A nanobody against a bacterial DUF4253 domain-containing protein

The starting design is a nanobody of 124 residues that sits against a bacterial DUF4253 domain-containing protein, mainly through its CDR3 loop. All structures and outcomes here are computed predictions, and none has been tested by experiment.

Target sequence: MAFTTFKIAGSKALDALYLRRELFPKTGDYPFLIGDAESLQRINEAAEFYDQSTAEIIQRSMAVDVDQWLAERREEAAEDEFSAEDMLGTWTGDVPEKGSVNLHRDILTGEIKPEIFLGLATIKEPWQLPAVLKYGAWNACPEAEIHCVFHRKWQTQFGAQIAGLSGDVIECIVTNPPRDQATAIELAWEQYFYCPDIVEQGCESISYLAGTLLNSPYWFFWWD

Starting nanobody: EVQLVESGGGLVRAGGSLRLSCAASLRTFSSNVYAYGWFRQDPGKEREFVAAIRAKNGETSYPDSVKGRFTISKDNARNAVYLQMNNLKPEDTAVYYCAVLKPSGGGFPFEWYWGQGTQVTVSS

Structure prediction before any mutation:
């Protein structure tokens, strides 16, 4: 299964994204921001070397036990002197500045790019998008079936849906985010093992990440 | 924690050259940051982007005001970032800040984290 791309002005990116998201239940064509041409090229090149079909990736995702996957990652971390108590940090409450969808912006300057790509994928469920793109399985980025597993879980639990997917970034729009500390901390641990860089380089603790997730309509992932 | 210490600032005549250096902790120059940069600021004015270099592939970016005169570089072996400034003009007078761009977590993509700054003064 393939996806179609459209070159659009960066200034129109969010309007196009939201309009097509409203149309998705009727059309079956799921929109997502890709970013610039380098991002699109990286996505296409990675997909060429992936052995499995979209259908195979989706099927493999159904066999993954999230709790077991997380337990294995926690065991691996413990062998490398990981301390859950140190990583948890101190709860400081809701972080009021929430994020946004940003793949239409230059990361260095914050300016809107003159030109970006919008993707459309014919899929039944938003969580299937990583399987269509054959996304991941390079360096620290997990395999496409693992992306599908977590995004299926988070779609069900939080209404989280991928809104942007570049060569190294995933952004989500979230309609039912966690509303309490315990739920936010549990999510932050899942996100940490899924994407360690958002804690180890950014938030520096699970508790701070949880505060950014509490009541947040946006999520951000980046793999170095 | 990221710690950035700038050096190499000072007084220079217009048309001259100056090289700024930025030393950082070993953790700062790992592959876990997105970019290194230089910004400058006069009192009472907005911080101005001056240069960036992507950690992963070494691509550089400059505004038109300094393009062709300033060059950012990094030396991973020395854990250092440099700004070579040539053909300096009085309007280049400012406090210059070394910076790193890294993920800020949650719904925030990336933020710049600044050093302490070093004064550059260009006399006419």
């Amino acid at each position: 299964m393939a996806f179609t791309t459209f070159k659009i002005a960066g200034s129109k990116a969010l309007d196009a994204l939201y309009l097509r998201r409203e149309l998705f239940p009727k059309t079956g064509d799921y929109p997502f921001l890709i970013g610039d041409a380098e991002s699109l090229q990286r996505i296409n090149e990675a997909a060429e070397f992936y052995d499995q079909s979209t259908a195979e990736i989706i099927q493999r995702s159904m066999a993954v036990d999230v709790d077991q996957w997380l337990a294995e990652r926690r065991e691996e971390a413990a062998e490398d002197e990981f301390s859950a108590e140190d990583m948890l940090g101190t709860w400081t409450g809701d972080v009021p500045e929430k994020g946004s969808v940003n793949l239409h912006r230059d990361i260095l300057t914050g300016e809107i790019k003159p030109e970006i790509f919008l993707g459309l994928a014919t899929i039944k469920e938003p969580w299937q998008l990583p399987a269509v793109l054959k996304y991941g399985a390079w360096n620290a980025c997990p395999e496409a079936e693992i992306h599908c597993v977590f995004h299926r879980k988070w779609q069900t639990q939080f209404g989280a849906q991928i809104a942007g997917l570049s060569g190294d970034v995933i952004e989500c729009i979230v309609t039912n985010p966690p509303r309490d500390q315990a739920t936010a901390i549990e999510l932050a641990w899942e996100q940490y093992f899924y994407c360690p860089d958002i804690v180890e380089q950014g938030c520096e603790s699970i508790s701070y990440l949880a505060g950014t997730l509490l009541n947040s309509p946006y999520w951000f992932f980046w793999w170095d | 924690e990221v710690q950035l210490v700038e050096s190499g600032g000072g007084l220079v005549r217009a048309g001259g050259s100056l090289r700024l250096s930025c030393a950082a902790s070993l953790r700062t120059f790992s592959s876990n940051v997105y970019a290194y940069g230089w910004f400058r600021q006069d009192p009472g004015k907005e911080r101005e982007f001056v240069a960036a270099i992507r950690a992963k592939n070494g691509e550089t970016s400059y505004p038109d005001s300094v393009k062709g005169r300033f060059t950012i570089s990094k030396d991973n072996a020395r854990n250092a970032v440099y700004l070579q400034m040539n053909n300096l003009k009085p309007e280049d007078t400012a406090v210059y800040y070394c910076a790193v761009l890294k993920p800020s977590g949650g719904g925030f993509p990336f933020e710049w984290y600044w050093g302490q700054g070093t004064q550059v003064t260009v006399s006419s």

Residues are numbered sequentially along each chain, without an antibody scheme. The binder's Y34, L101, F110 and W112 gather around a target loop bearing I107 and L108, while its P103, P109 and F110 cover the target's strand residues F220 and W222. At the tip of CDR3, the backbone of G106 hydrogen-bonds to target T212 and F220, and that of G107 to target S100. Each trial mutates the best design so far, called the parent.

Trial 1, Y34I/A35I/G107V, is predicted to bind much more weakly. In the parent, Y34 of CDR1 lies against target I107, L108 and W222, A35 grazes target L108, and G107 supplies a backbone hydrogen bond. Losing the ring or restricting the glycine's backbone could be costly, but the variant cannot be placed reliably, so the cause stays open.

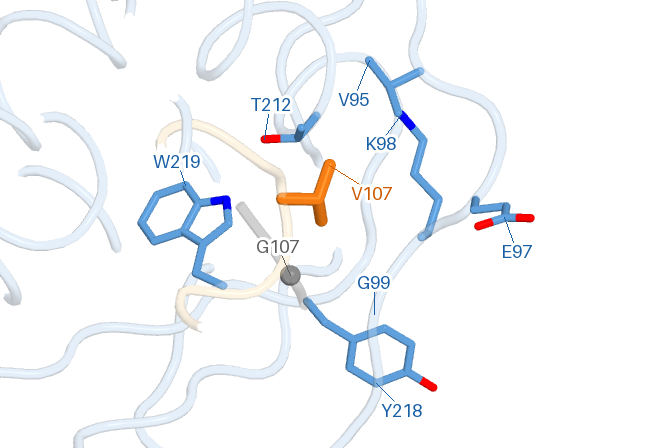
G107V laid onto the parent's pose near target E97, K98 and G99, with the old residue gray, the new one orange and the target's residues blue. The close-ups each come from a single predicted structure, whose polar contacts are dashed; the text goes by what most predictions agree on, which may be fewer bonds.

Trial 2 makes G105L in CDR3 and is expected to hurt. The glycine only brushes target I198, G202, C203 and T212, and the leucine variant finds no dependable pose. The loop, as it sits in this parent, may be unable to accommodate the side chain.

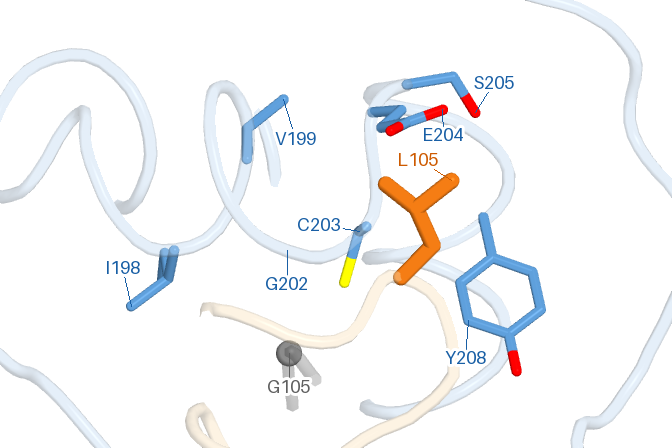
G105L laid onto the parent's pose, beside target I198, G202, C203 and Y208.

In trial 3, N57R/G106Y/F108E, predicted binding is much weaker. N57 of CDR2 has no lasting contact, but G106 anchors the CDR3 tip and F108 rests on target E97 and K98. The variant's placement is uncertain, leaving both the bulk of tyrosine and the exchange of a ring for a charge as possible causes.

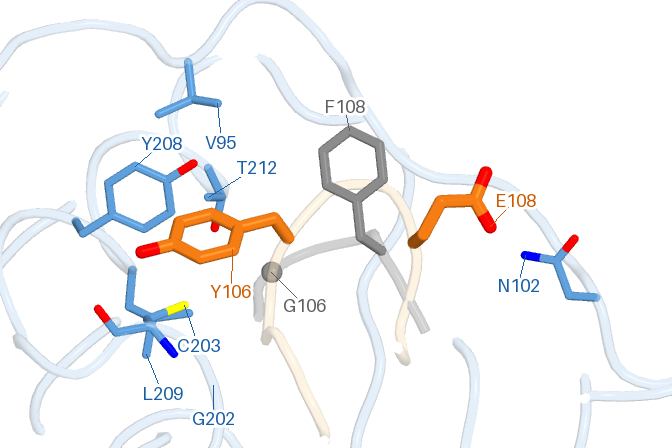
G106Y and F108E laid onto the parent's pose, with target N102, Y208, L209 and T212.

Trial 4, Y34H/L101V/S104W, is expected to hurt greatly. It shrinks two side chains that hold target I107 and L108, and puts a large ring where serine skims target G202, C203 and Y208. No trustworthy pose emerges to distinguish lost packing from crowding, and the starting design remains the parent.

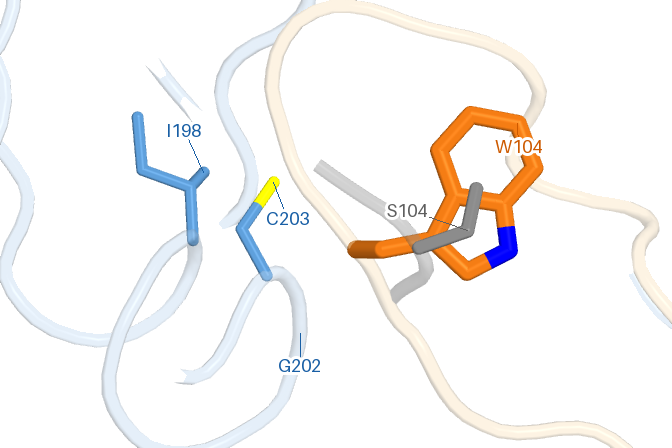
S104W beside target I198, G202 and C203.

Trial 5 introduces F110W, and the design is predicted to bind more tightly. Both rings at this CDR3 position lie against target I107, F220 and W222. Since the partners are unchanged, the likely gain is that the broader indole covers the same hydrophobic patch more fully. The mutation is carried forward.

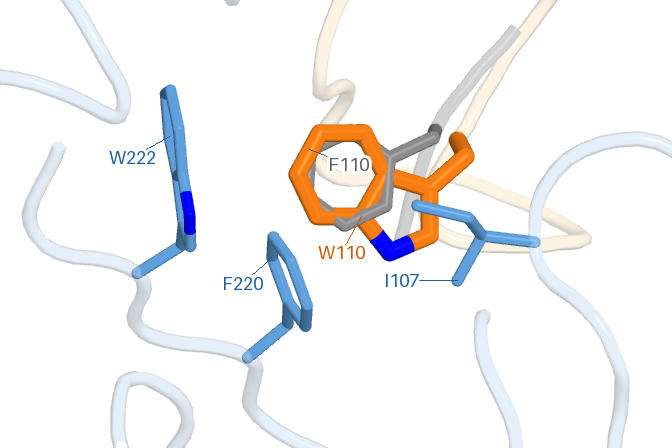
F110W with target I107, F220 and W222.

Trial 6, Y36L/P103L/G107P, is expected to help, and all three mutations enter the parent. Position 36 in CDR1 has no steady contact before or after. L103 keeps the proline's partners, target Q201 and W222, and also reaches target G202 and F220. P107 settles against target E97, which the glycine only grazed, and the pose shifts. Fuller packing and a stiffer loop are both plausible contributions, but this trial cannot separate them.

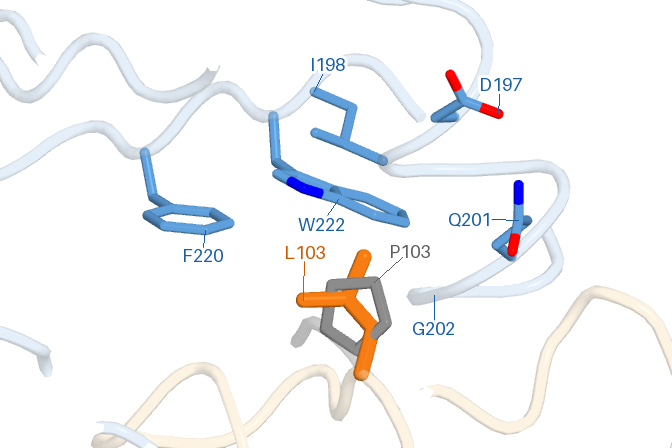
P103L among target I198, Q201, G202, F220 and W222.

Trial 7 repeats G105L, and the result is predicted to bind much more tightly. Where glycine lightly touched target C203, Y208 and T212, leucine presses against target C203 and F220. Its neighbors gain too: L103 reaches target I198, and F108 meets target R105 and I107. The mutation is kept. It was unfavorable in trial 2, so the intervening changes presumably position the loop to make use of a side chain here.

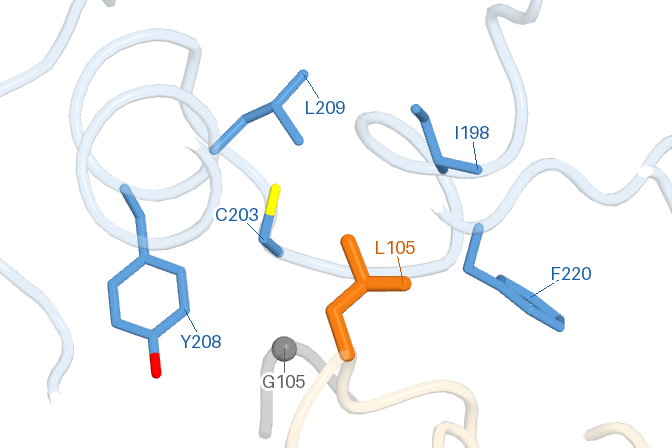
G105L with target I198, C203, L209 and F220.

In trial 8, L101Q is expected to hurt. The leucine in CDR3 now only skims target I107 and L108, and glutamine forms a hydrogen bond to the backbone of target I107. That bond may not repay the cost of taking an amide out of water beside nonpolar side chains.

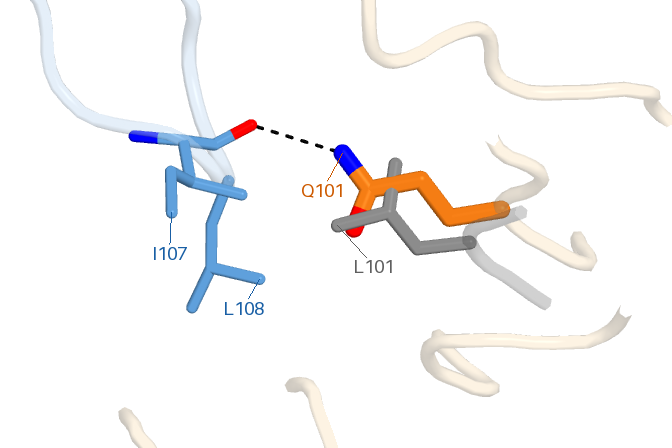
L101Q next to target I107 and L108.

Trial 9, G106F, is predicted to bind more weakly. In this parent the glycine makes only glancing contact with target E97 and G99, whereas phenylalanine lies against target K98, G99, T212 and Y218. The added contacts do not explain the loss. One possibility is that the turn needs the backbone freedom of glycine.

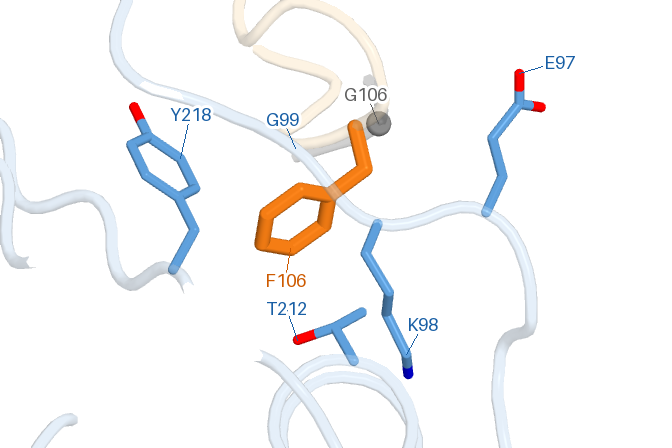
G106F with target K98, G99, T212 and Y218.

With L103V, trial 10 weakens predicted binding. Leucine spans target I198, Q201, G202, F220 and W222, of which valine retains only G202 and W222. Elsewhere, binder N32 leaves target Q201, while K56 gains contact with target D224 and K102 forms a salt bridge to target E204. These peripheral gains apparently cannot make up for a side chain too short for the central site.

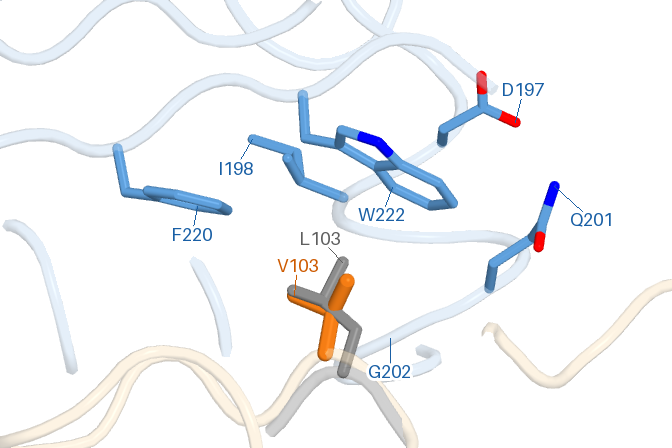
L103V among target I198, Q201, G202, F220 and W222.

Trial 11 combines L103I/F108N/W110F and is expected to hurt badly. Isoleucine at 103 misses target I198 and F220. Asparagine at 108 makes no lasting contact, where the ring lay across target N102, R105, I107 and G110. F110 keeps the tryptophan's partners but undoes a favorable mutation. Binder F49 also loses target L108, and P109 loses target N102, so the damage probably has several sources.

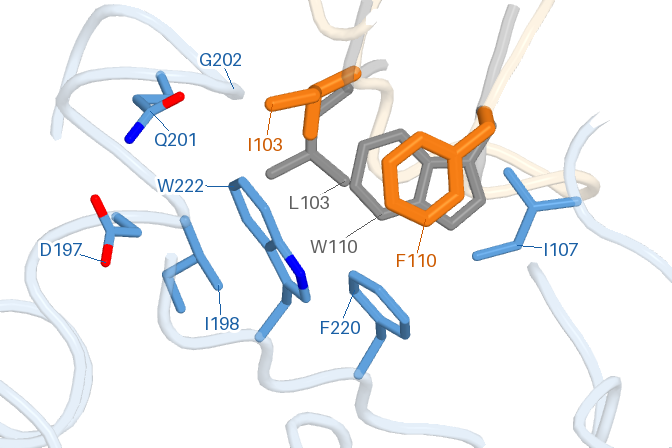
L103I and W110F with target I107, I198, F220 and W222.

Trial 12, S61V/L103P/P107R, is predicted to bind far more weakly. V61 in CDR2 sits more firmly on target L108 than serine did, and R107 keeps contact with target E97 while adding a backbone hydrogen bond to it. Proline at 103, however, holds only target G202 and W222. That resembles the loss seen with valine and may contribute, although the other mutations cannot be cleared.

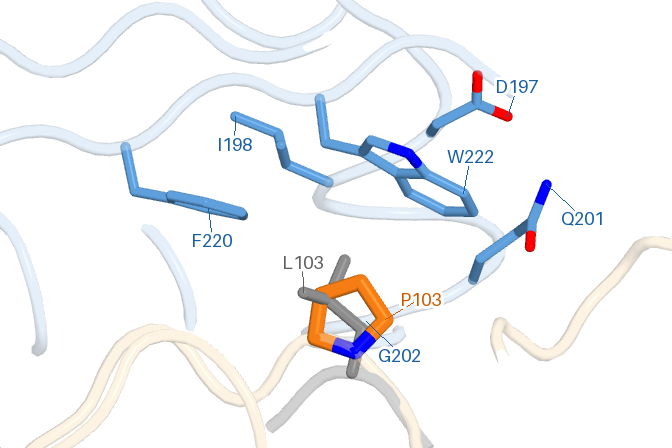
L103P among target I198, Q201, G202, F220 and W222.

For trial 13, N32V/A35V/P109D, the prediction is much weaker binding. In the parent, N32 meets target Q201, A35 grazes target L108, and P109 rests on target N102 and F220. A carboxylate beside that aromatic ring would probably be unfavorable, but the variant has no reliable pose with which to check the idea.

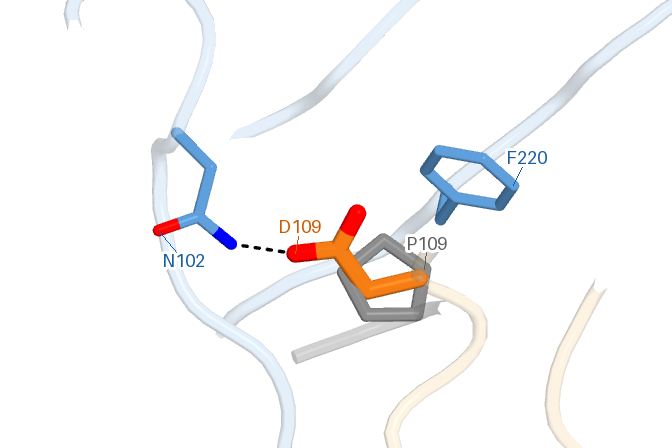
P109D beside target N102 and F220.

Trial 14, L103F/F108L/P109A, is expected to hurt severely. F103 keeps the leucine's partners except target Q201. Leucine at 108 only brushes target N102 and R105, and A109 retains target F220 but gives up target N102. The smaller side chains seem to loosen the hold on the target's loop, though the effects are mixed together.

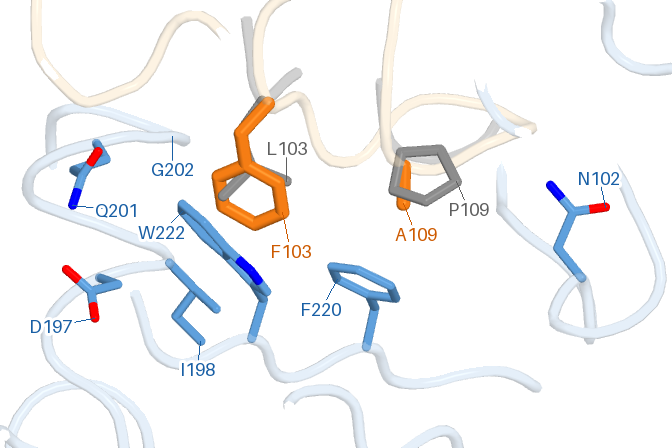
L103F and P109A with target N102, I198, Q201, F220 and W222.

Trial 15 makes L103F alone and is predicted to bind much more weakly, so this mutation suffices for a large loss. The ring still touches target I198, G202, F220 and W222, and the missing contact with target Q201 hardly explains so large an effect. Together with the valine result, this suggests that the site selects for the shape of leucine as well as its hydrophobicity.

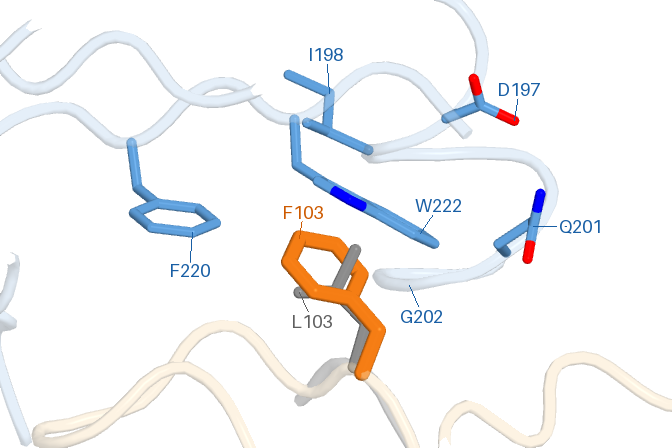
L103F among target I198, Q201, G202, F220 and W222.

In trial 16, F108P is expected to hurt greatly. Proline keeps target N102 but exchanges target R105, I107 and G110 for Y218 and F220. The binder shifts, bringing P107 against target G99 and Y218 while L103 loses target I198, G202 and F220. The phenylalanine thus appears to support the seating of the whole loop.

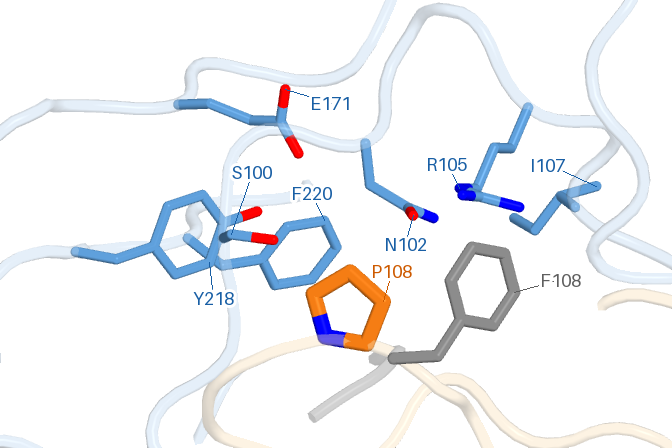
F108P with target N102, R105, I107, Y218 and F220.

Trial 17, P109K, is predicted to bind more weakly. Lysine stays on target F220 and trades contact with target N102 for a hydrogen bond to the backbone of target S100. Next to it, F108 comes away from target N102, R105 and I107. The rigid proline probably helps to aim that neighboring ring.

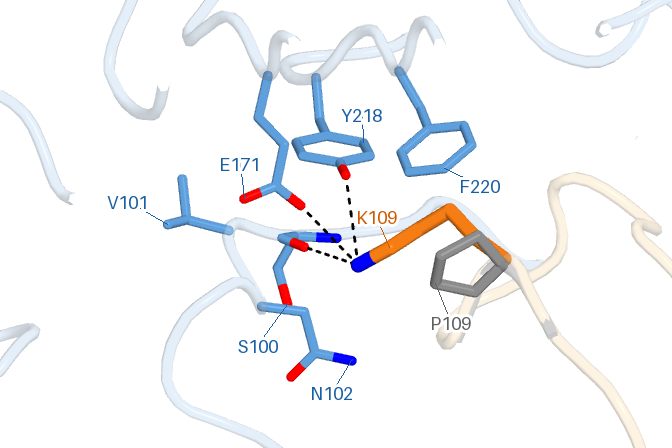
P109K with target S100, N102 and F220.

The best design overall comes from trial 7 and carries Y36L/P103L/G105L/G107P/F110W. It is predicted to bind much more tightly than the starting design, and its interface is modelled with confidence.

Final nanobody: EVQLVESGGGLVRAGGSLRLSCAASLRTFSSNVYALGWFRQDPGKEREFVAAIRAKNGETSYPDSVKGRFTISKDNARNAVYLQMNNLKPEDTAVYYCAVLKLSLGPFPWEWYWGQGTQVTVSS

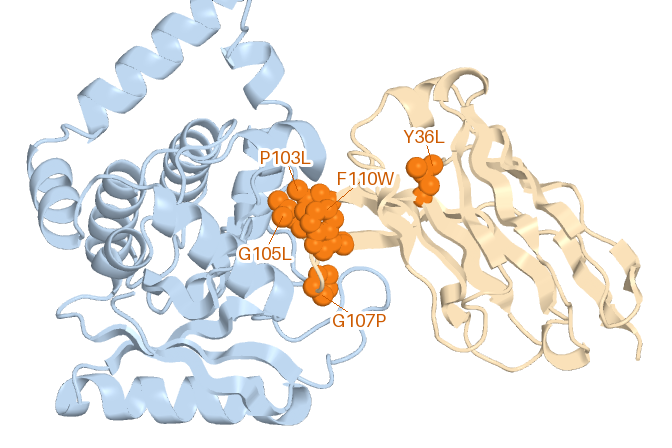
The whole final complex, with the target pale blue, the binder pale orange and the side chains that differ from the start as orange spheres.

Against this target, the predictions favor a CDR3 that lays closely fitted hydrophobic side chains over target F220 and W222 and the adjoining helix and loop. They prefer leucine at binder position 103, tryptophan at 110 and, once the loop is suitably seated, leucine at 105. Phenylalanine at 108 followed by proline at 109 holds the target's loop from N102 to G110. Glycine is preferred to a bulky ring at binder position 106, and leucine to a polar amide at 101. Binder P107 and L36 are compatible with this arrangement, but their separate worth is unknown.

Around that core, binder Y34, F49, A52 and W112 enclose target I107 to T109, and binder R54 and K56 form salt bridges with target D224, though none of these is tested alone. The predictions argue against shortening or enlarging the side chain at binder position 103, removing the ring at 108, and giving up nonpolar packing for an extra hydrogen bond or salt bridge.